# Stepwise mutation of a nanobody against a CopC domain-containing protein

The starting design was a 120-residue nanobody (VHH) directed at a CopC domain-containing protein from Acetobacteraceae. All structures and outcomes here are computational predictions, untested by experiment.

Target sequence: MSSRYAFIRRGVFAAAFAALLAPGAASAHAMLHSSDPTDGATLSASPRALNLMFTEDCRVTALRLLDEGGREHQLRREGGRAASSRATATVATPLPPGAYRLEWRAMGDDGHVMSGAVRFAVNASR

Starting nanobody: QVQLQESGGGLVQAGGSLRLSCAASGRTDSIDLMAWFRQTPGKEREFVAAIAFITDETLYADSVKGRLTISRGNAKNTVSLQMNVLKPDDTAVYYCAAVTSIGRNDYDYWGQGTQVTVSS

Predicted complex (target, then binder):
């Protein structure tokens, strides 16, 4: 009467309770829903803005754009820093061709911290 | 590694004030954020306040907003928690915690805690 009784036979709950504990949802990547540029994208020109979309409201406490050499490129944060499911920053100066990493950190109202990176490349124009 | 040491706890009457400090030592150049948590027996640790080291942005739990203030301390790599208008419900062990640039866990480093007791 243990692992299978809740789903196939009637009147069992312990396994159903265990099945409701969905695994894997707590990973750092599960918090970031999507981004623009998309992670791994190769762009034909410098983006004008960078956008992060989160699965729930959070506060972005750090947002840094780094190139391969570790140089930080300046961003201008858009909007306030109140809790939101979205964060937007404009790229202050057009990015030269190369690989880039947008590092981010966010915090929920309960003090939970998450972080990650979005990687993209800017190709040289013809 | 980072080591954290809290100080400033003690016994105080309701309506009073205390100032907690947390000093970080070790590889402190990797610290991105420091925070205060508190815990009463039989309950989970509760977030109190945080300060991001790069931006100096602060965040507070709703239960303490307007009464408690987190700030950078006078010494490098130190944070303080100014606690005003204390209530018996603020009685707890207060923990300092740190997030570093190389870690991916929530809070990788914790102090041993300092007791705050608010009597009526």

Residues are numbered sequentially along each chain, not by an antibody scheme. The nanobody sat across the target's strands and adjoining loops. In CDR1, Asp32 formed a salt bridge with target Arg105, and Leu33 lay against target Met107. In CDR2, Ala50 and Leu59 also met Met107, while Ala52, Glu57 and Leu59 touched target Thr61, Arg81 and Arg59, respectively. Framework Phe47 rested on target Asp110 and Gly111. In CDR3, Val99 and Tyr107 contacted target Val113, and Tyr107 hydrogen-bonded to the Gly111 backbone.

Each step mutated the current lead, the best design so far, and was compared with it. All mutations are in the nanobody.

## 1. Leu33Lys and Tyr107His

The Leu33Lys/Tyr107His variant was predicted to bind far more weakly than the starting design. No reliable pose emerged. Lysine put a charge where leucine had covered target Met107, and histidine may have been too short to reproduce tyrosine's bond to target Gly111. Either could have been responsible, and neither was kept.

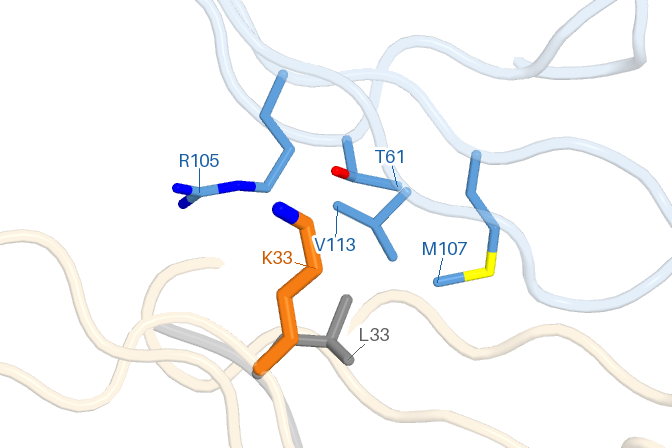
Leu33Lys near target Thr61, Arg105, Met107 and Val113, overlaid on the earlier pose, with the old side chain gray, the new one orange and target residues blue. Throughout, dashed lines are the polar contacts of just the one model drawn; some don't hold up in repeat predictions, and the text doesn't count them.

## 2. Thr55Asn and Asn105Ile

In silico, the affinity of the Thr55Asn/Asn105Ile variant declined relative to the current lead. Thr55 had only grazed target Thr61 and Arg81, and the nanobody's Asn105 had no stable partner. The variant could not be placed with confidence, and those sparse contacts did not explain why. The lead was unchanged.

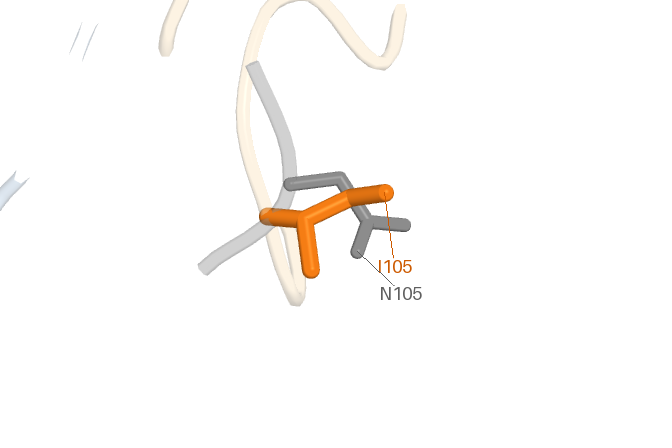
Asn105Ile overlaid on the earlier pose, with no target residue near enough to be drawn.

## 3. Asp32Gln and Glu57Ser

Asp32Gln with Glu57Ser likely disfavored complex formation. The pair removed acidic side chains that had faced target Arg105 and Arg81, and the pose became uncertain. Lost charge pairing or the shorter reach of serine may have contributed. Both mutations were dropped.

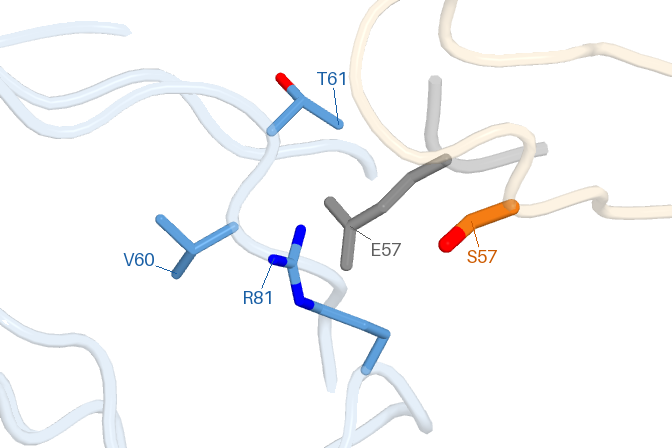
Glu57Ser beside target Val60, Thr61 and Arg81.

## 4. Ala52Asp, Glu57Ile and Leu59Ile

The variant carrying Ala52Asp, Glu57Ile and Leu59Ile was scored as a probably better binder. Where alanine had simply touched target Thr61, Asp52 added a hydrogen bond to it and a salt bridge with target Arg105. Ile57 kept the contact with target Arg81, and Ile59 those with target Arg59 and Met107. A carboxylate suits a site between a hydroxyl and an arginine, although its share of the gain was not isolated. All three mutations were carried forward.

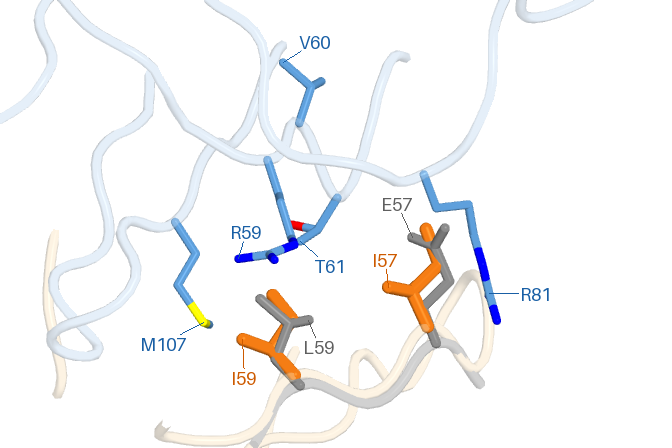
Leu59Ile and Glu57Ile among target Arg59, Val60, Thr61, Arg81 and Met107.

## 5. Ile57Tyr

According to the model, Ile57Tyr probably left affinity about the same. The pose shifted, but tyrosine lay against target Arg81 as isoleucine had, suggesting room for either kind of bulky, uncharged side chain. Ile57 was retained.

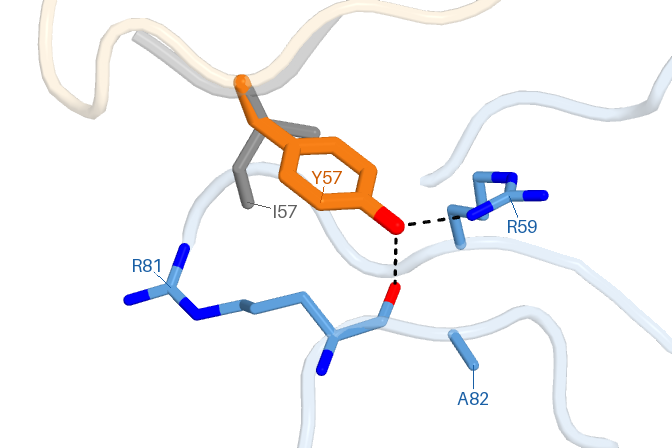
Ile57Tyr near target Arg59, Arg81 and Ala82, with the old binder overlaid on the new pose.

## 6. Arg104Thr

In the Arg104Thr variant, modelled binding was about as strong as in the current lead. Neither side chain at this CDR3 position engaged the target consistently, which probably explains the tolerance. Elsewhere, the nanobody's Ile57 gained contact with target Thr61. The mutation was not adopted.

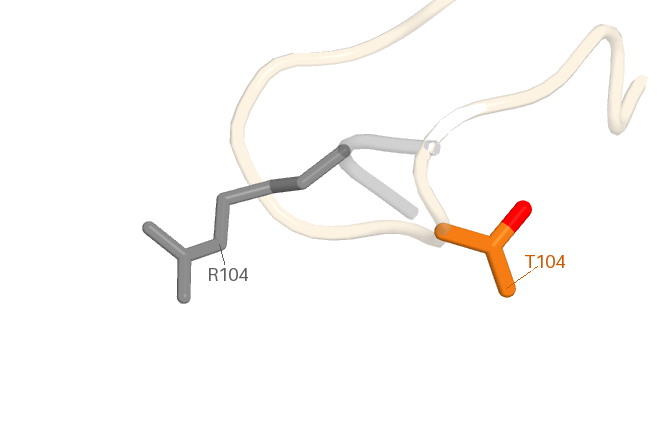
Arg104Thr, with the old binder overlaid on the new pose and no target residue within drawing range.

## 7. Asp32Tyr, Leu33Asp and Asn105Gly

Binding of the Asp32Tyr/Leu33Asp/Asn105Gly variant was predicted to be much weaker than that of the current lead. No dependable pose was found. Tyrosine could not preserve the salt bridge to target Arg105, aspartate was a poor match for nonpolar target Met107, and glycine removed a side chain that had brushed target Val113 and Ser115. The effects could not be separated, and all three mutations were discarded.

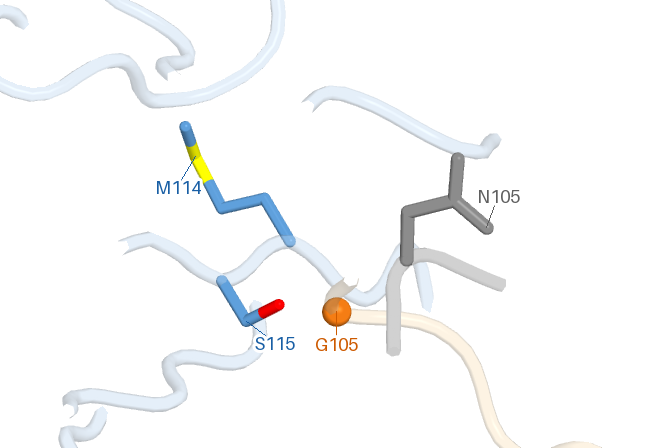
Asn105Gly beside target Met114 and Ser115.

## 8. Asp32Tyr, Asn105Met and Tyr107Leu

The computed affinity of the Asp32Tyr/Asn105Met/Tyr107Leu variant fell far below that of the current lead. Its placement was again unresolved. Besides giving up the Asp32 salt bridge, it lacked the tyrosine hydroxyl available to bond with target Gly111, and it replaced a small amide near target Ser115 with a nonpolar chain. Tyr32 was common to this step and the previous one but was not tested alone. The lead stood.

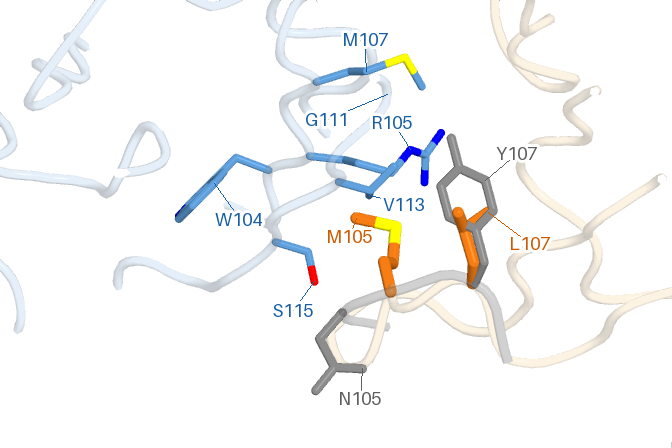
Asn105Met and Tyr107Leu overlaid on the earlier pose, near target Trp104, Arg105, Met107, Gly111, Val113 and Ser115.

## 9. Thr55Asn and Gly103Gln

Thr55Asn with Gly103Gln was predicted to favor complex formation strongly. Thr55 had bonded to the backbone of target Thr61, whereas Asn55 hydrogen-bonded to the target's Leu63 backbone and to Arg77, as suits an amide that can both donate and accept. In CDR3, Gln103 reached target Glu103, where glycine had made no lasting contact.

The nanobody's Ile54 also settled against target Ala62, and Ile57 and Ile59 against target Thr61, while the Asp32 salt bridge disappeared. Both mutations were carried forward. Thr55Asn had also appeared in step 2, so its value may depend on the surrounding sequence.

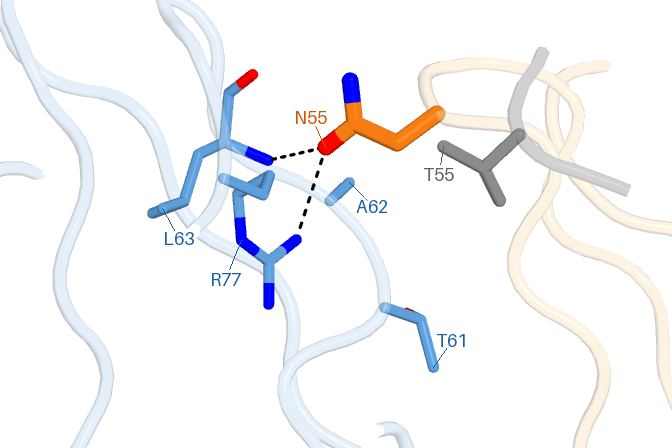
Thr55Asn beside target Thr61, Ala62, Leu63 and Arg77.

## 10. Ile54Leu, Asn55Thr and Asn105Ser

Ile54Leu, Asn55Thr and Asn105Ser together were probably neutral for binding. Leu54 kept target Ala62 but lost Arg64, and Thr55 returned to the target's Thr61 backbone. Ser105 only skimmed target Val113, Met114 and Ser115, where asparagine had by now been packing and hydrogen-bonding. New contacts, including a backbone hydrogen bond between the nanobody's Asp32 and target Arg105, may have compensated. Neither asparagine therefore seemed indispensable, but the lead was kept.

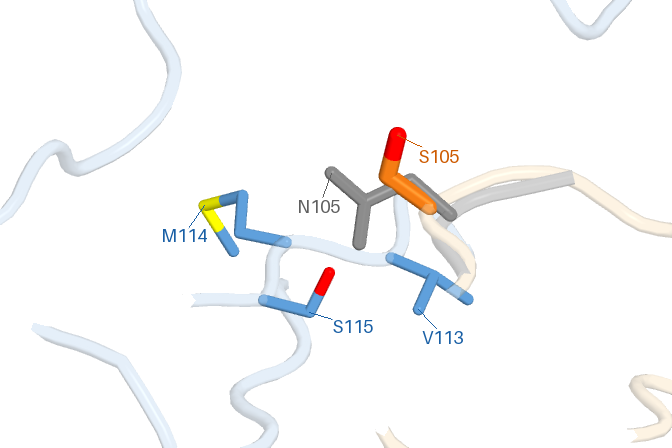
Asn105Ser near target Val113, Met114 and Ser115, with the old binder overlaid on the new pose.

## 11. Val99Tyr and Tyr107Leu

By prediction, Val99Tyr with Tyr107Leu lowered affinity sharply. Tyr99 reached target Val113, but Leu107 drew away from the target, forfeiting both the Gly111 hydrogen bond and its own Val113 contact. The nanobody's Asn55 and Asn105 also lost contacts. A tyrosine at position 99 apparently could not stand in for the one at 107, and the pair was rejected.

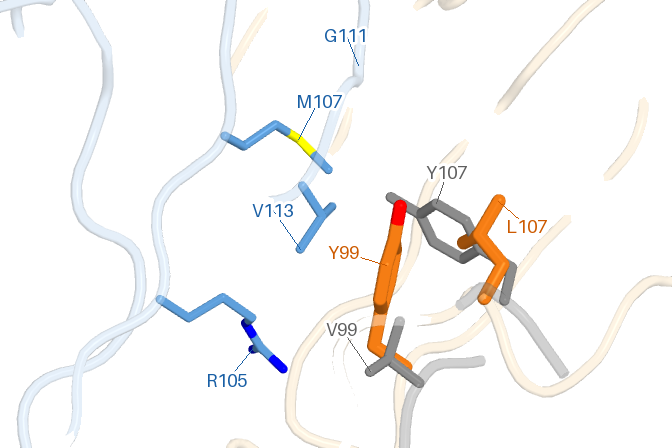
Val99Tyr and Tyr107Leu near target Arg105, Met107, Gly111 and Val113.

## 12. Ile59Gln and Asn105His

In the Ile59Gln/Asn105His variant, the modelled interaction was far weaker than in the current lead. Gln59 hydrogen-bonded to target Arg59 and the Gly108 backbone but no longer touched Thr61. His105 kept only target Met114, losing the bonds to Ser115. The pose shifted, and the nanobody's Asp52 lost its bonds to target Thr61 and Arg105. The new polar contacts seemingly did not offset this disruption, and neither mutation was retained.

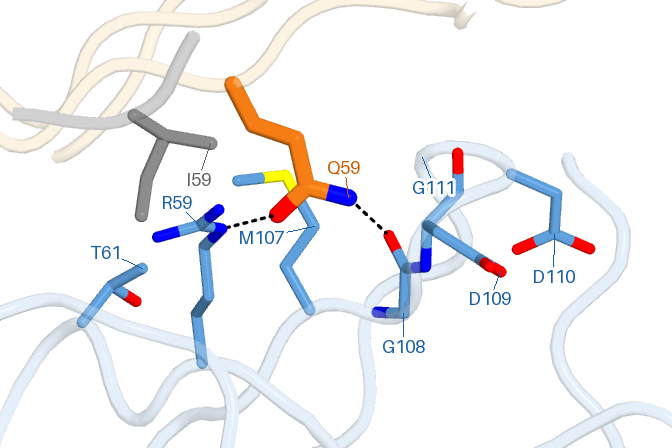
Ile59Gln among target Arg59, Thr61, Met107 and the Gly108–Gly111 stretch.

## 13. Leu33Ile

The Leu33Ile variant was expected to bind much more weakly than the current lead. Leucine had lain against target Arg105 and Met107, whereas isoleucine met Thr61 and Met107 in a shifted pose. The nanobody's Asp52 lost its salt bridge with target Arg105 as Asp32 regained one, and Phe47 and Ile54 lost packing. Since the two side chains are isomers, shape was the likely cause: branching nearer the backbone may fit this site poorly. Leu33 stayed.

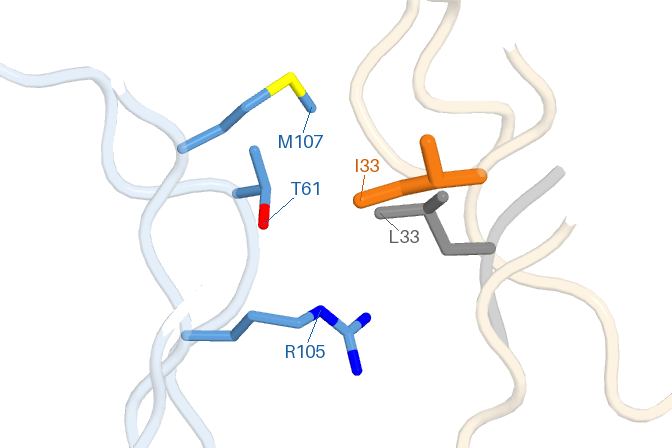
Leu33Ile beside target Thr61, Arg105 and Met107.

## 14. Gln103Lys and Asp108Tyr

In silico, the affinity of the Gln103Lys/Asp108Tyr variant dropped steeply relative to the current lead. Despite its complementary charge, Lys103 did not maintain glutamine's contact with target Glu103. Tyr108 reached target Gly111 and Val113, which aspartate had not, but hydrogen bonds from the nanobody's Asn55 and Ile102 to target Leu63 and Ser115 were lost. Those losses may have outweighed the gain, and the lead was unchanged.

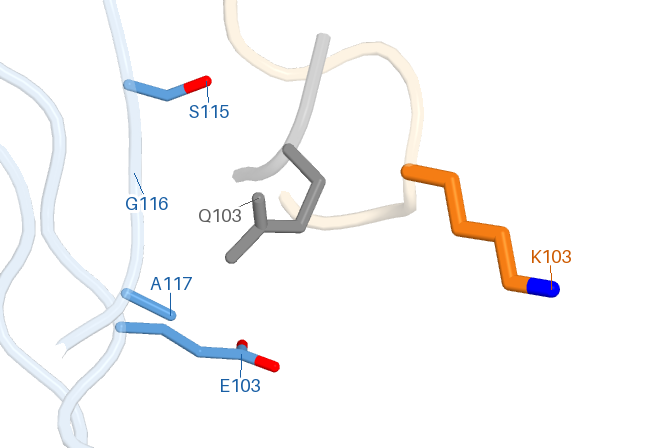
Gln103Lys near target Glu103, Ser115, Gly116 and Ala117.

## 15. Asp56Gly and Ser101Arg

Asp56Gly with Ser101Arg likely disfavored complex formation by a wide margin. Position 56 had no consistent partner before or after. Ser101 had made a backbone hydrogen bond with target Arg105, whereas Arg101 brought its positive charge close to target Arg64. The nanobody's Asn55 also lost its bonds to target Leu63 and Arg77. Repulsion was a plausible cause, although glycine may have loosened CDR2. Both mutations were set aside.

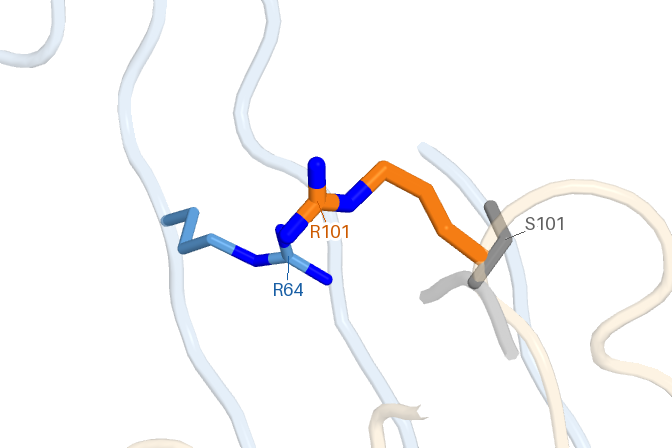
Ser101Arg beside target Arg64.

## 16. Ile57Glu

Ile57Glu, a return to the starting residue, was scored as a probably much poorer binder. Glutamate kept the contact with target Thr61 and added a salt bridge with target Arg81. However, the nanobody's Asn55 lost its bond to target Arg77, and its Asn105 left target Val113. An exposed salt bridge may have been too little return for the cost of desolvating a charge beside Thr61. Ile57 remained.

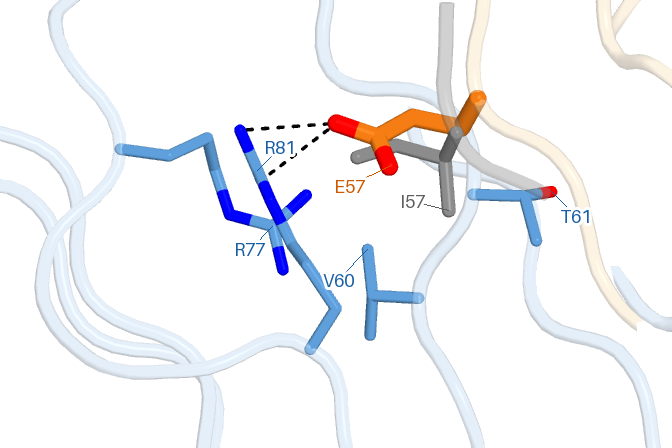
Ile57Glu among target Val60, Thr61, Arg77 and Arg81.

## 17. Asp32Ser

According to the model, Asp32Ser probably raised affinity. In the current lead, aspartate had made only glancing contact with target Arg64 and Arg105. Serine hydrogen-bonded to Arg105 through both backbone and side chain, although the nanobody's Ile102 lost a backbone bond to target Ser115. With the nanobody's Asp52 already paired to Arg105, a small neutral partner may have fitted better than another acid. The mutation was kept.

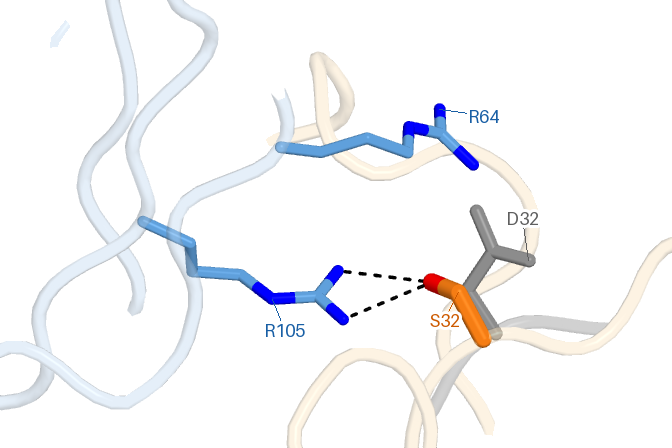
Asp32Ser beside target Arg64 and Arg105.

## The resulting design and what the target favors

The best design came from step 17 and carried Asp32Ser, Ala52Asp, Thr55Asn, Glu57Ile, Leu59Ile and Gly103Gln. It was predicted to bind far better than the starting design, with a confidently modelled interface.

Final nanobody: QVQLQESGGGLVQAGGSLRLSCAASGRTDSISLMAWFRQTPGKEREFVAAIDFINDITIYADSVKGRLTISRGNAKNTVSLQMNVLKPDDTAVYYCAAVTSIQRNDYDYWGQGTQVTVSS

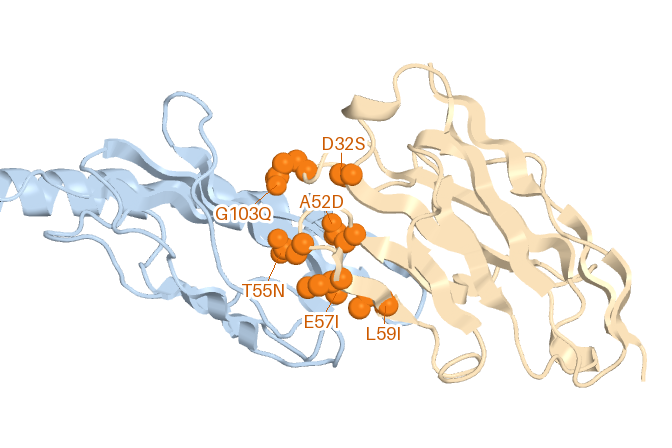
The final complex, with the target pale blue, the binder pale orange and side chains that differ from the start as orange spheres.

The predictions favored an interface centered on target Arg105, met by the nanobody's Asp52, a small polar Ser32 and Leu33. Around it, they favored nonpolar cover: Phe47 and Ala50 on target Met107, Ile54 and Ile102 on target Ala62, and Ile57 and Ile59 on target Thr61. At the edges, neutral polar side chains supplied hydrogen bonds, with Asn55 reaching target Leu63 and Arg77, Gln103 and Asn105 reaching the Ser115–Gly116 stretch, and Tyr107 reaching Gly111. Some substitution was tolerated at nanobody positions 57 and 104, and jointly at 54, 55 and 105.

The clearest changes to avoid, each tested alone, were isoleucine at nanobody position 33 and glutamate at 57. Combined mutations also argued against a charge at 33, tyrosine at 32, arginine at 101 and replacing Tyr107. Several variants gained a salt bridge yet were predicted to bind far worse, so a new contact appeared worthwhile only when the surrounding packing and hydrogen bonds largely held.